# Fitting a helical minibinder to a very short patch repair endonuclease

A tryptophan in a surface loop is the landmark of this site on the very short patch repair endonuclease from unclassified Candidatus Peregrinibacteria. The binder is a 64-residue protein with three helices. All structures and outcomes described here are computed from models of the interface, and none is measured.

Target sequence: MDVLSKKQRSYCMSCVKSKNTKIEDTFRNYIRSKGIRGYRIGRKNVTGKPDLYFGKTKVAVFIDGCFWHKCPVCLSIPSSNYKFWDEKLNKNVARDSKVNDTLEAMGVTVLRFWGHDVKKDVKKCYTRLRKELKVKT

Starting binder: MTKKEKEKYKALMAKYFEEEDGIYDPEEMGESMISVLEKILKKYPEITEKQFKELVEIFIDMYL

This is the structural model for those sequences.
């Protein structure tokens, strides 16, 4: 018999999904209140699977979790296995860089916002997005 | 949970999460959390449903 019940497993999965949805909803609700339209969410066939993709202006938006993307403000790498974690997170940063390069080569502008910035200062994120959308119109 | 209990479980989560092999993927993070929490509940079967939900919140705060 599994240690976690089916109900407990479902709870775990829904909480992970809900956390990602809350941060994305904060961002989407804010930009929608400012009149920003013309994006699609969950575009899995766009390189890097951006959280939002503006097809007309070719702007891709990524909302990066602070731990997994090595946020210089938020990151606290566990000291007990520092080298393992540092190497693992550096691979994620390298993948981010490759994704950025690929998208930029396709004429797509890449915007990356830290999850903490969306949570604490979504207006700053919007200002950056609005600038890029305005330049590309 | 007390502050002391939270620090104990955070240390266990870090230990067990380091044992997980995988690439970051939002769809796989739920399975990683389940694996880590199963190991904790196996070690501490007295954990209540309320405490289990608190552990889920702690994991999310640490890694998401």
């Amino acid at each position: 018999m599994d240690v976690l019940s089916k109900k407990q497993r479902s709870y775990c999965m829904s909480c992970v999904k809900s956390k990602n949805t809350k941060i994305e909803d904060t961002f989407r609700n804010y930009i929608r209140s400012k009149g920003i339209r013309g994006y699609r969410i969950g575009r899995k066939n766009v390189t890097g699977k951006p959280d939002l993709y503006f097809g007309k202006t070719k702007v891709a938006v990524f909302i990066d979790g602070c731990f997994w993307h090595k946020c210089p403000v938020c990151l606290s790498i566990p000291s007990s296995n520092y080298k393992f974690w540092d190497e693992k997170l550096n691979k994620n940063v390298a993948r981010d860089s490759k994704v950025n390069d690929t998208l930029e080569a396709m004429g797509v502008t890449v915007l990356r916002f830290w999850g903490h910035d969306v949570k604490k200062d979504v207006k700053k994120c919007y200002t950056r997005l609005r600038k890029e959308l305005k330049v590309k119109t | 949970m007390t502050k002391k209990e939270k620090e104990k479980y955070k240390a266990l989560m870090a230990k067990y999460f380091e044992e997980e092999d995988g690439i970051y993927d939002p769809e796989e993070m739920g399975e990683s959390m389940i694996s880590v929490l199963e190991k904790i509940l196996k070690k501490y079967p007295e954990i209540t449903e309320k405490q289990f939900k608190e552990l889920v919140e702690i994991f999310i705060d640490m890694y998401l």

The binder's first helix lies against the landmark, target Trp68, and nearby Trp85. Its second and third helices meet the target's N-terminal stretch, from Val3 to Lys19. Each design is compared with the parent sequence, meaning the best one so far.

## Ile23Asn + Glu38Ser

Binder Ile23, in a loop, has no lasting target contact. Glu38, on the second helix, rests against target Val3 and Leu4 and forms a salt bridge with Arg9.

Predicted binding is unchanged, so the parent stays. Asn23 also makes no lasting contact, while Ser38 meets target Asp2 and hydrogen-bonds to the Val3 backbone. Binder Lys42 gains a hydrogen bond to the backbone of target Met1. These bonds may offset the lost salt bridge.

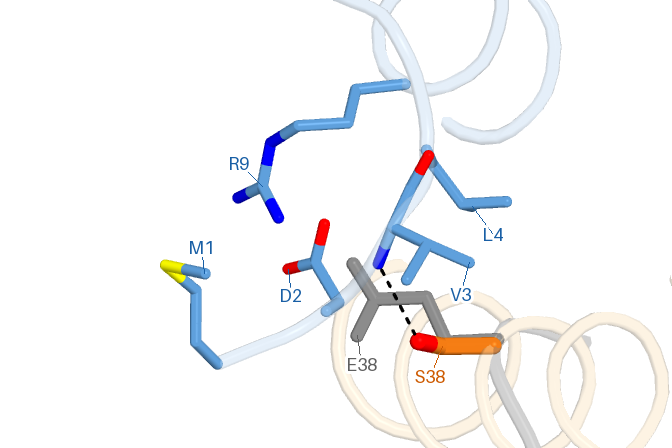
Glu38Ser beside target Met1, Val3, Leu4 and Arg9, with the old side chain gray, the new one orange and target residues blue. Here and below, any dashes link polar atoms that lie close in one sampled model; the text follows the consensus of the predictions, so the two can differ.

## Gly30Pro + Ile34Ala

Both positions are on the binder's second helix. Gly30 grazes target Met13 and Val16, while Ile34 nestles among Leu4, Arg9, Cys12 and Met13.

Predicted affinity falls, and the swaps are dropped. The complex cannot be modelled reliably. Proline may strain the helix and alanine may leave a cavity, but their effects cannot be separated.

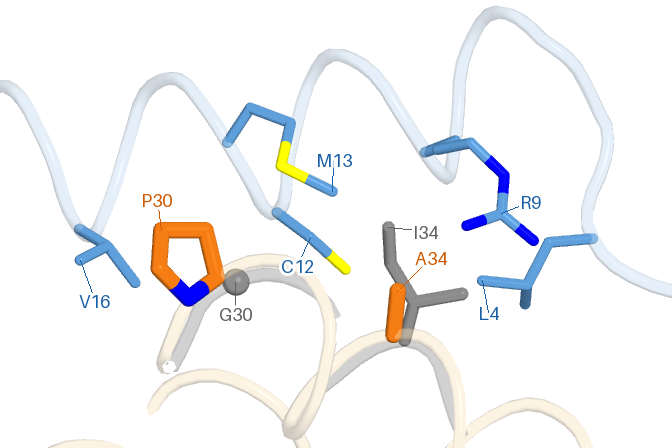
Gly30Pro and Ile34Ala with target Leu4, Arg9, Cys12, Met13 and Val16.

## Gly30Ile + Lys53Val

Binder Gly30 lies close to target Met13 and Val16, and Lys53, on the third helix, leans on target Tyr11.

The pair is predicted to be damaging and is discarded. No dependable binding geometry emerges. Isoleucine could crowd the space beside glycine, or valine could be too short to cover the tyrosine ring.

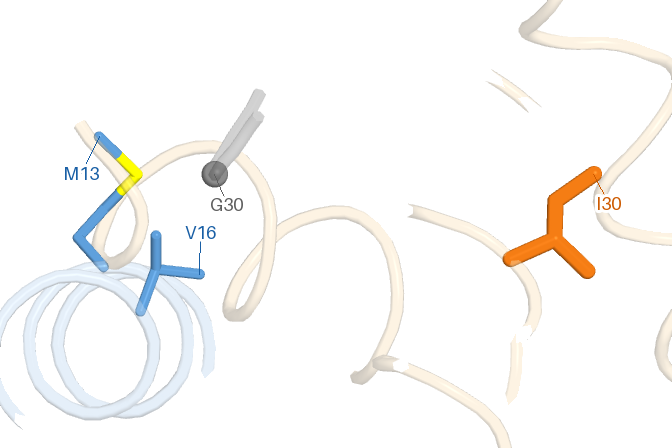
Gly30Ile near target Met13 and Val16, with the variant laid onto the parent's pose.

## Leu64Ile

The binder's last residue, Leu64, sits against target Val16.

The swap is predicted to be tolerated, without displacing the parent. Ile64 only brushes target Val16, Lys19, Asn20 and Trp68. A chain end can probably adjust to a differently branched side chain.

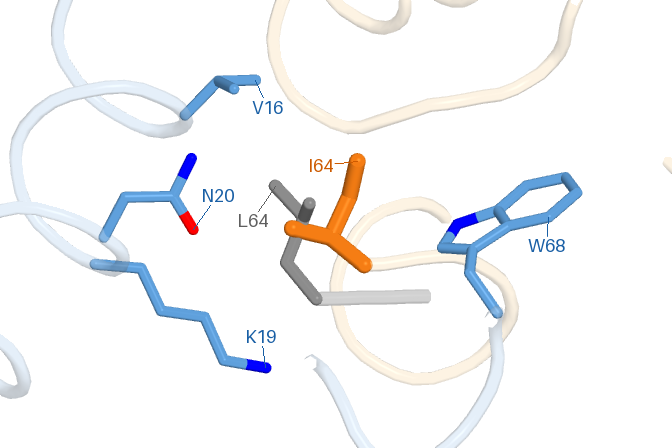
Leu64Ile among target Val16, Lys19, Asn20 and Trp68.

## Ile34Phe

Binder Ile34 fills the space between target Leu4, Arg9, Cys12 and Met13.

Computed binding goes down, so isoleucine stays. The model gives no trustworthy placement for the variant. Phenylalanine is also hydrophobic, which suggests that shape matters here and that a rigid ring fits poorly.

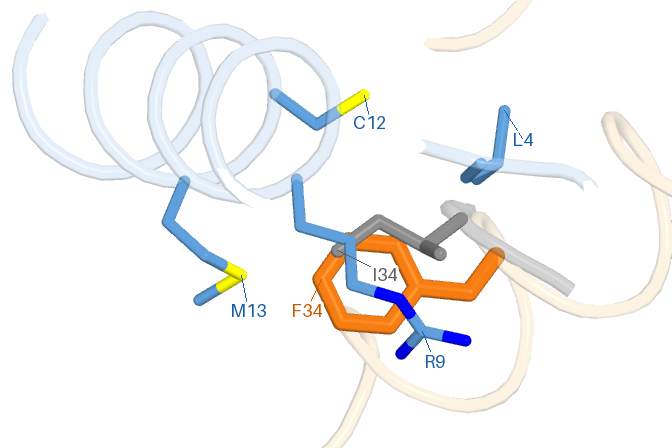
Ile34Phe with target Leu4, Arg9, Cys12 and Met13.

## Ile23Met

This swap concerns the binder's loop residue Ile23, which has no regular partner on the target.

Predicted affinity holds level, and the parent is retained. Met23 makes only glancing contact with target Trp68. Together with the earlier asparagine, this suggests a permissive position.

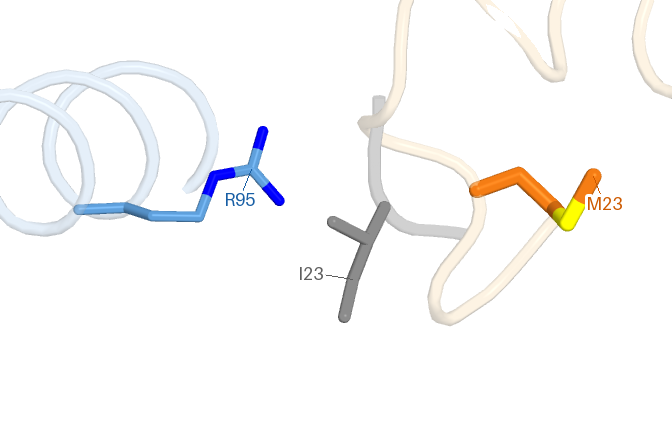
Ile23Met shown with target Arg95.

## Leu41Ala

On the binder's second helix, Leu41 skims target Val3, Leu4 and Gln8.

Predicted binding is about the same, and the swap is not adopted. Ala41 still skims Val3 and Leu4, although binder Ile34 loses its contact with Leu4. The leucine's bulk apparently contributes little at this edge.

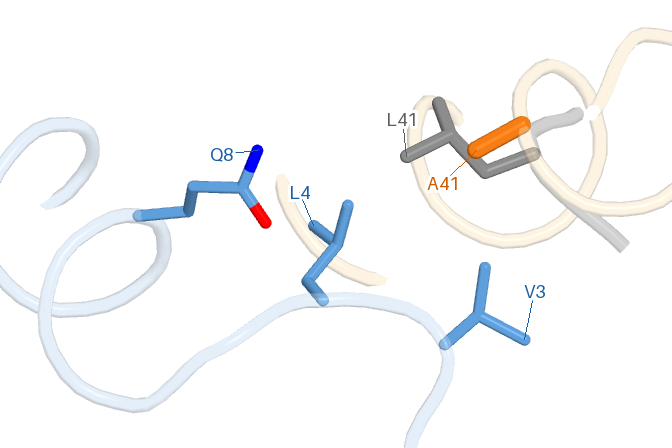
Leu41Ala near target Val3, Leu4 and Gln8.

## Met29Ala

Binder Met29, early in the second helix, lies against target Trp68.

The shorter side chain is predicted to be tolerated, and the parent stands. Ala29 hardly reaches the ring, and binder Tyr24 loses contact with it too. Binder Ile23 and Leu64 now touch Trp68, perhaps compensating.

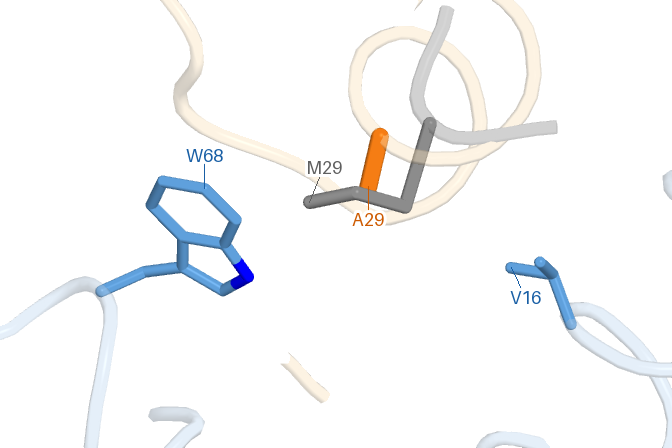
Met29Ala with target Val16 and Trp68.

## Leu64Met

Here methionine replaces the binder's terminal leucine, whose partner is target Val16.

Computed binding is essentially unchanged, leaving the parent in place. Met64 keeps the Val16 contact and adds target Lys19. Leucine, isoleucine and methionine thus seem interchangeable here.

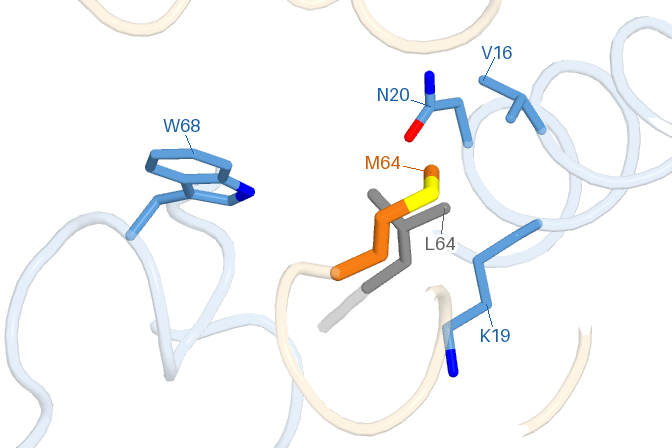
Leu64Met among target Val16, Lys19, Asn20 and Trp68.

## Phe17Tyr + Phe52Val

Phe17, on the binder's first helix, touches target Trp68 and Trp85. Phe52, on the third, covers target Leu4, Gln8 and Cys12.

Predicted affinity decreases, and both phenylalanines remain. The variant's position on the target is uncertain. Tyrosine may bring a hydroxyl into a nonpolar contact, while valine offers much less surface than a ring. Either could be responsible.

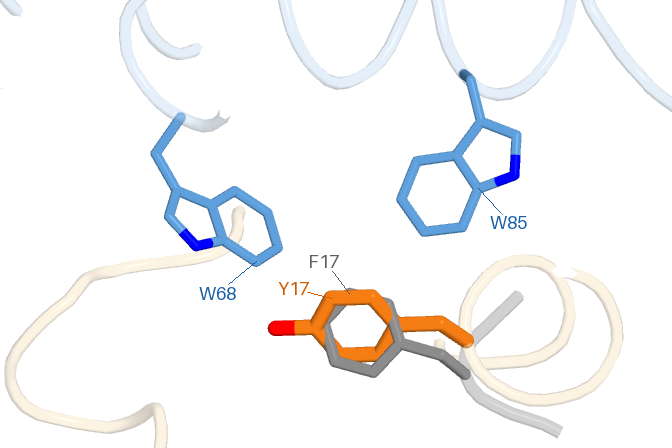
Phe17Tyr beside target Trp68 and Trp85.

## Phe52Thr

This design changes only binder Phe52, the ring over target Leu4, Gln8 and Cys12.

Predicted binding is reduced, so the parent is kept. Again no reliable complex is obtained. Threonine resembles valine in size and branching, so both designs fit the idea that this patch needs a large hydrophobic side chain.

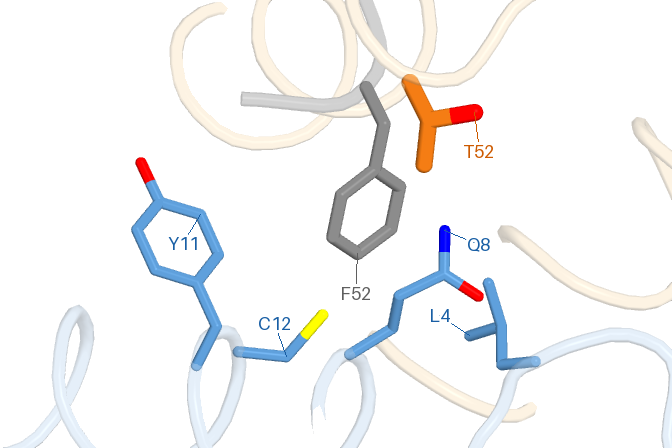
Phe52Thr with target Leu4, Gln8, Tyr11 and Cys12.

## Pro26Glu + Met33Ser

Binder Pro26, in the loop before the second helix, lightly touches target Val16 and Asn20. Met33, within that helix, rests on target Cys12.

The pair is predicted to be advantageous and becomes the parent sequence. Glu26 lies against target Trp68 and hydrogen-bonds to His69, while Ser33 just grazes Cys12 and Val16. Elsewhere, binder Phe17 gains target Phe67, binder Glu18 gains target Pro78, and binder Asp25 forms a salt bridge with target Lys88. Binder Tyr24 leaves Trp68.

Removing proline may let the loop settle, or the smaller serine may let the helix sit differently. Neither swap can be credited alone.

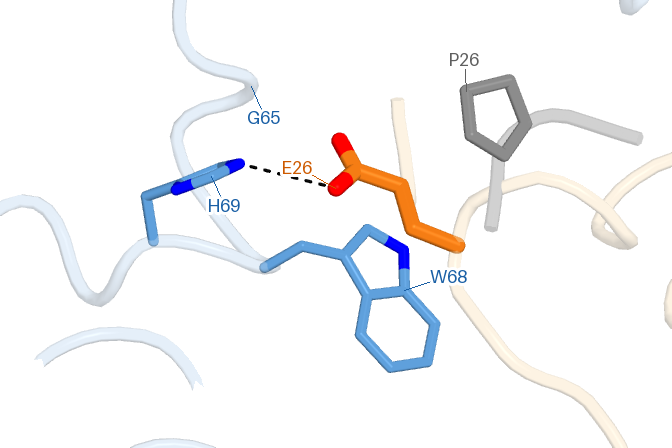
Pro26Glu near target Gly65, Trp68 and His69, with the old binder laid onto the new pose.

## Ile60Leu

In the new parent, Ile60 on the third helix contacts target Cys15, Val16 and Lys19.

Predicted affinity rises, and leucine is carried forward. Leu60 retains Cys15 and Val16, while binder Leu64 picks up Lys19. Binder Val56 gains target Cys12, and binder Glu57 hydrogen-bonds to target Tyr11. Two contacts disappear: binder Phe52 with Cys12, and the hydrogen bond from binder Glu26 to target His69.

Leucine branches farther from the backbone and suits helices better than isoleucine, which may help seat this helix.

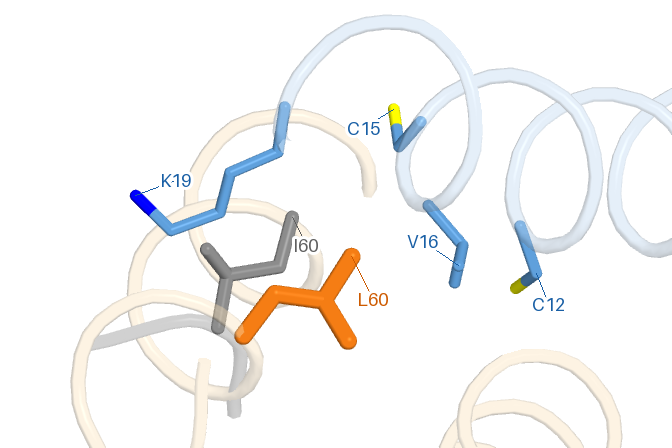
Ile60Leu with target Cys12, Cys15, Val16 and Lys19.

## Glu18Met

Glu18, on the binder's first helix, touches target Pro78 and hydrogen-bonds to Ser80.

Computed binding goes up, and methionine joins the parent sequence. Met18 reaches target Phe67, Ile77, Pro78 and Trp85, and its backbone hydrogen-bonds to Asn81 and Trp85. A flexible, nonpolar side chain probably suits this hydrophobic cluster better than a carboxylate, even without the Ser80 bond.

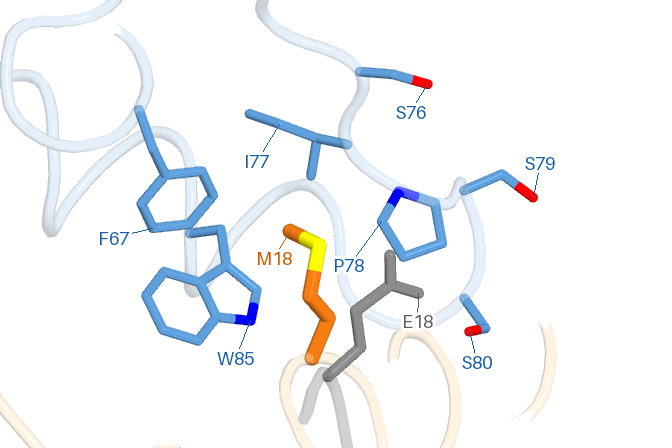
Glu18Met among target Phe67, Ile77, Pro78, Ser80 and Trp85.

## Val56Asp

Val56, on the binder's third helix, sits against target Tyr11, Cys12 and Cys15.

Predicted affinity falls sharply, and valine stays. The model finds no credible arrangement for the complex. Aspartate would probably have to shed water to enter this largely nonpolar patch, with no opposite charge to repay the cost.

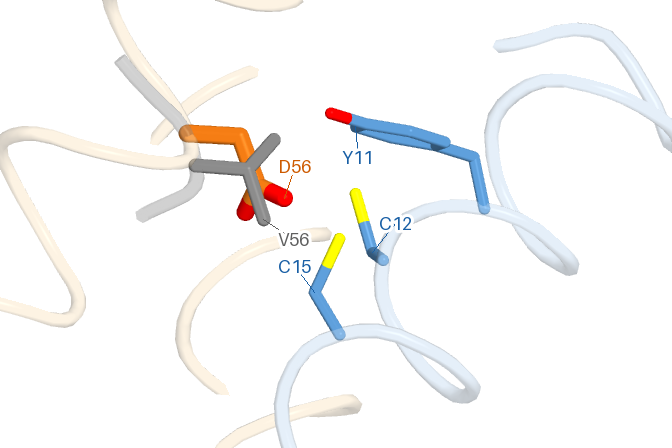
Val56Asp with target Tyr11, Cys12 and Cys15.

## Glu26Ile

In the current parent, the binder's loop residue Glu26 lies against target Trp68.

The swap is predicted to be severely damaging and is rejected. Ile26 instead contacts target Val16 and Asn20, the residues that proline once grazed. Binder Met18 loses target Phe67 and Ile77 and its backbone bond to Asn81, though it still touches that asparagine. New contacts of binder Ile23 with Trp68 and binder Met29 with Val16 evidently do not compensate.

Isoleucine may redirect the loop and unsettle the first helix, so a hydrophobic swap here could cost packing elsewhere.

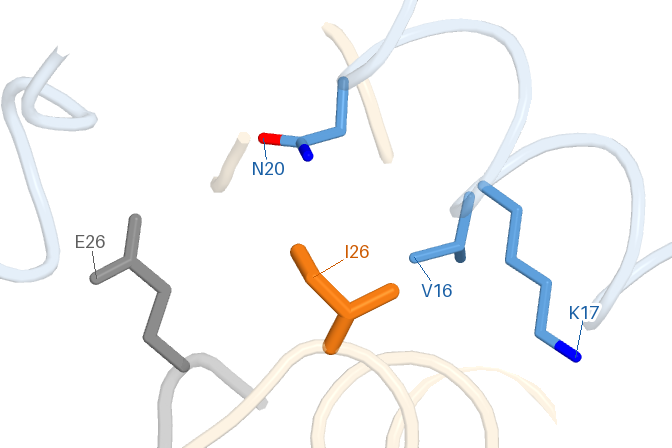
Glu26Ile near target Val16, Lys17 and Asn20, with the old binder laid onto the new pose.

## The resulting binder

The best design carries Glu18Met + Pro26Glu + Met33Ser + Ile60Leu. Its predicted binding is greatly improved over the start, and its interface is modelled with confidence.

Final binder: MTKKEKEKYKALMAKYFMEEDGIYDEEEMGESSISVLEKILKKYPEITEKQFKELVEIFLDMYL

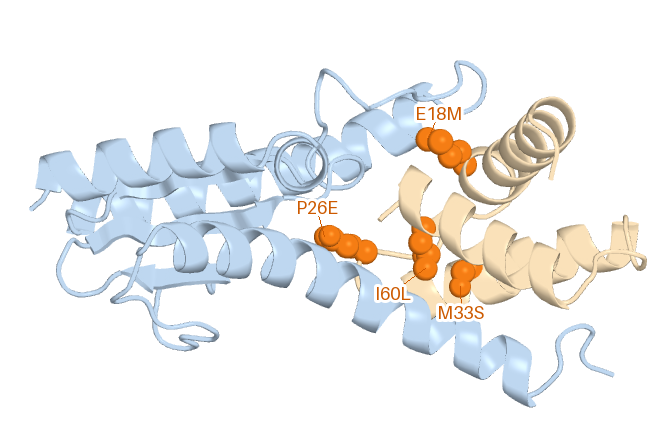
The whole final complex, with the target pale blue, the binder pale orange and side chains that differ from the start as orange spheres.

## What this target asks of a binder

The predictions favor hydrophobic coverage of two regions. Around target Phe67, Trp68 and Trp85, binder Phe17 supplies an aromatic ring, and methionine is preferred to glutamate at position 18. Along the target's N-terminal helix, they favor a branched aliphatic residue at binder position 34, a large hydrophobe at 52, a small nonpolar residue at 56 and leucine at 60. In the connecting loop, glutamate at 26 is much preferred to isoleucine.

Binder positions 23, 29, 38, 41 and 64 accept the replacements tried. The predictions argue against a ring at 34, a small side chain at 52 and a negative charge at 56. Replacing Gly30 or Phe17 also calls for caution, although those swaps appear only alongside others.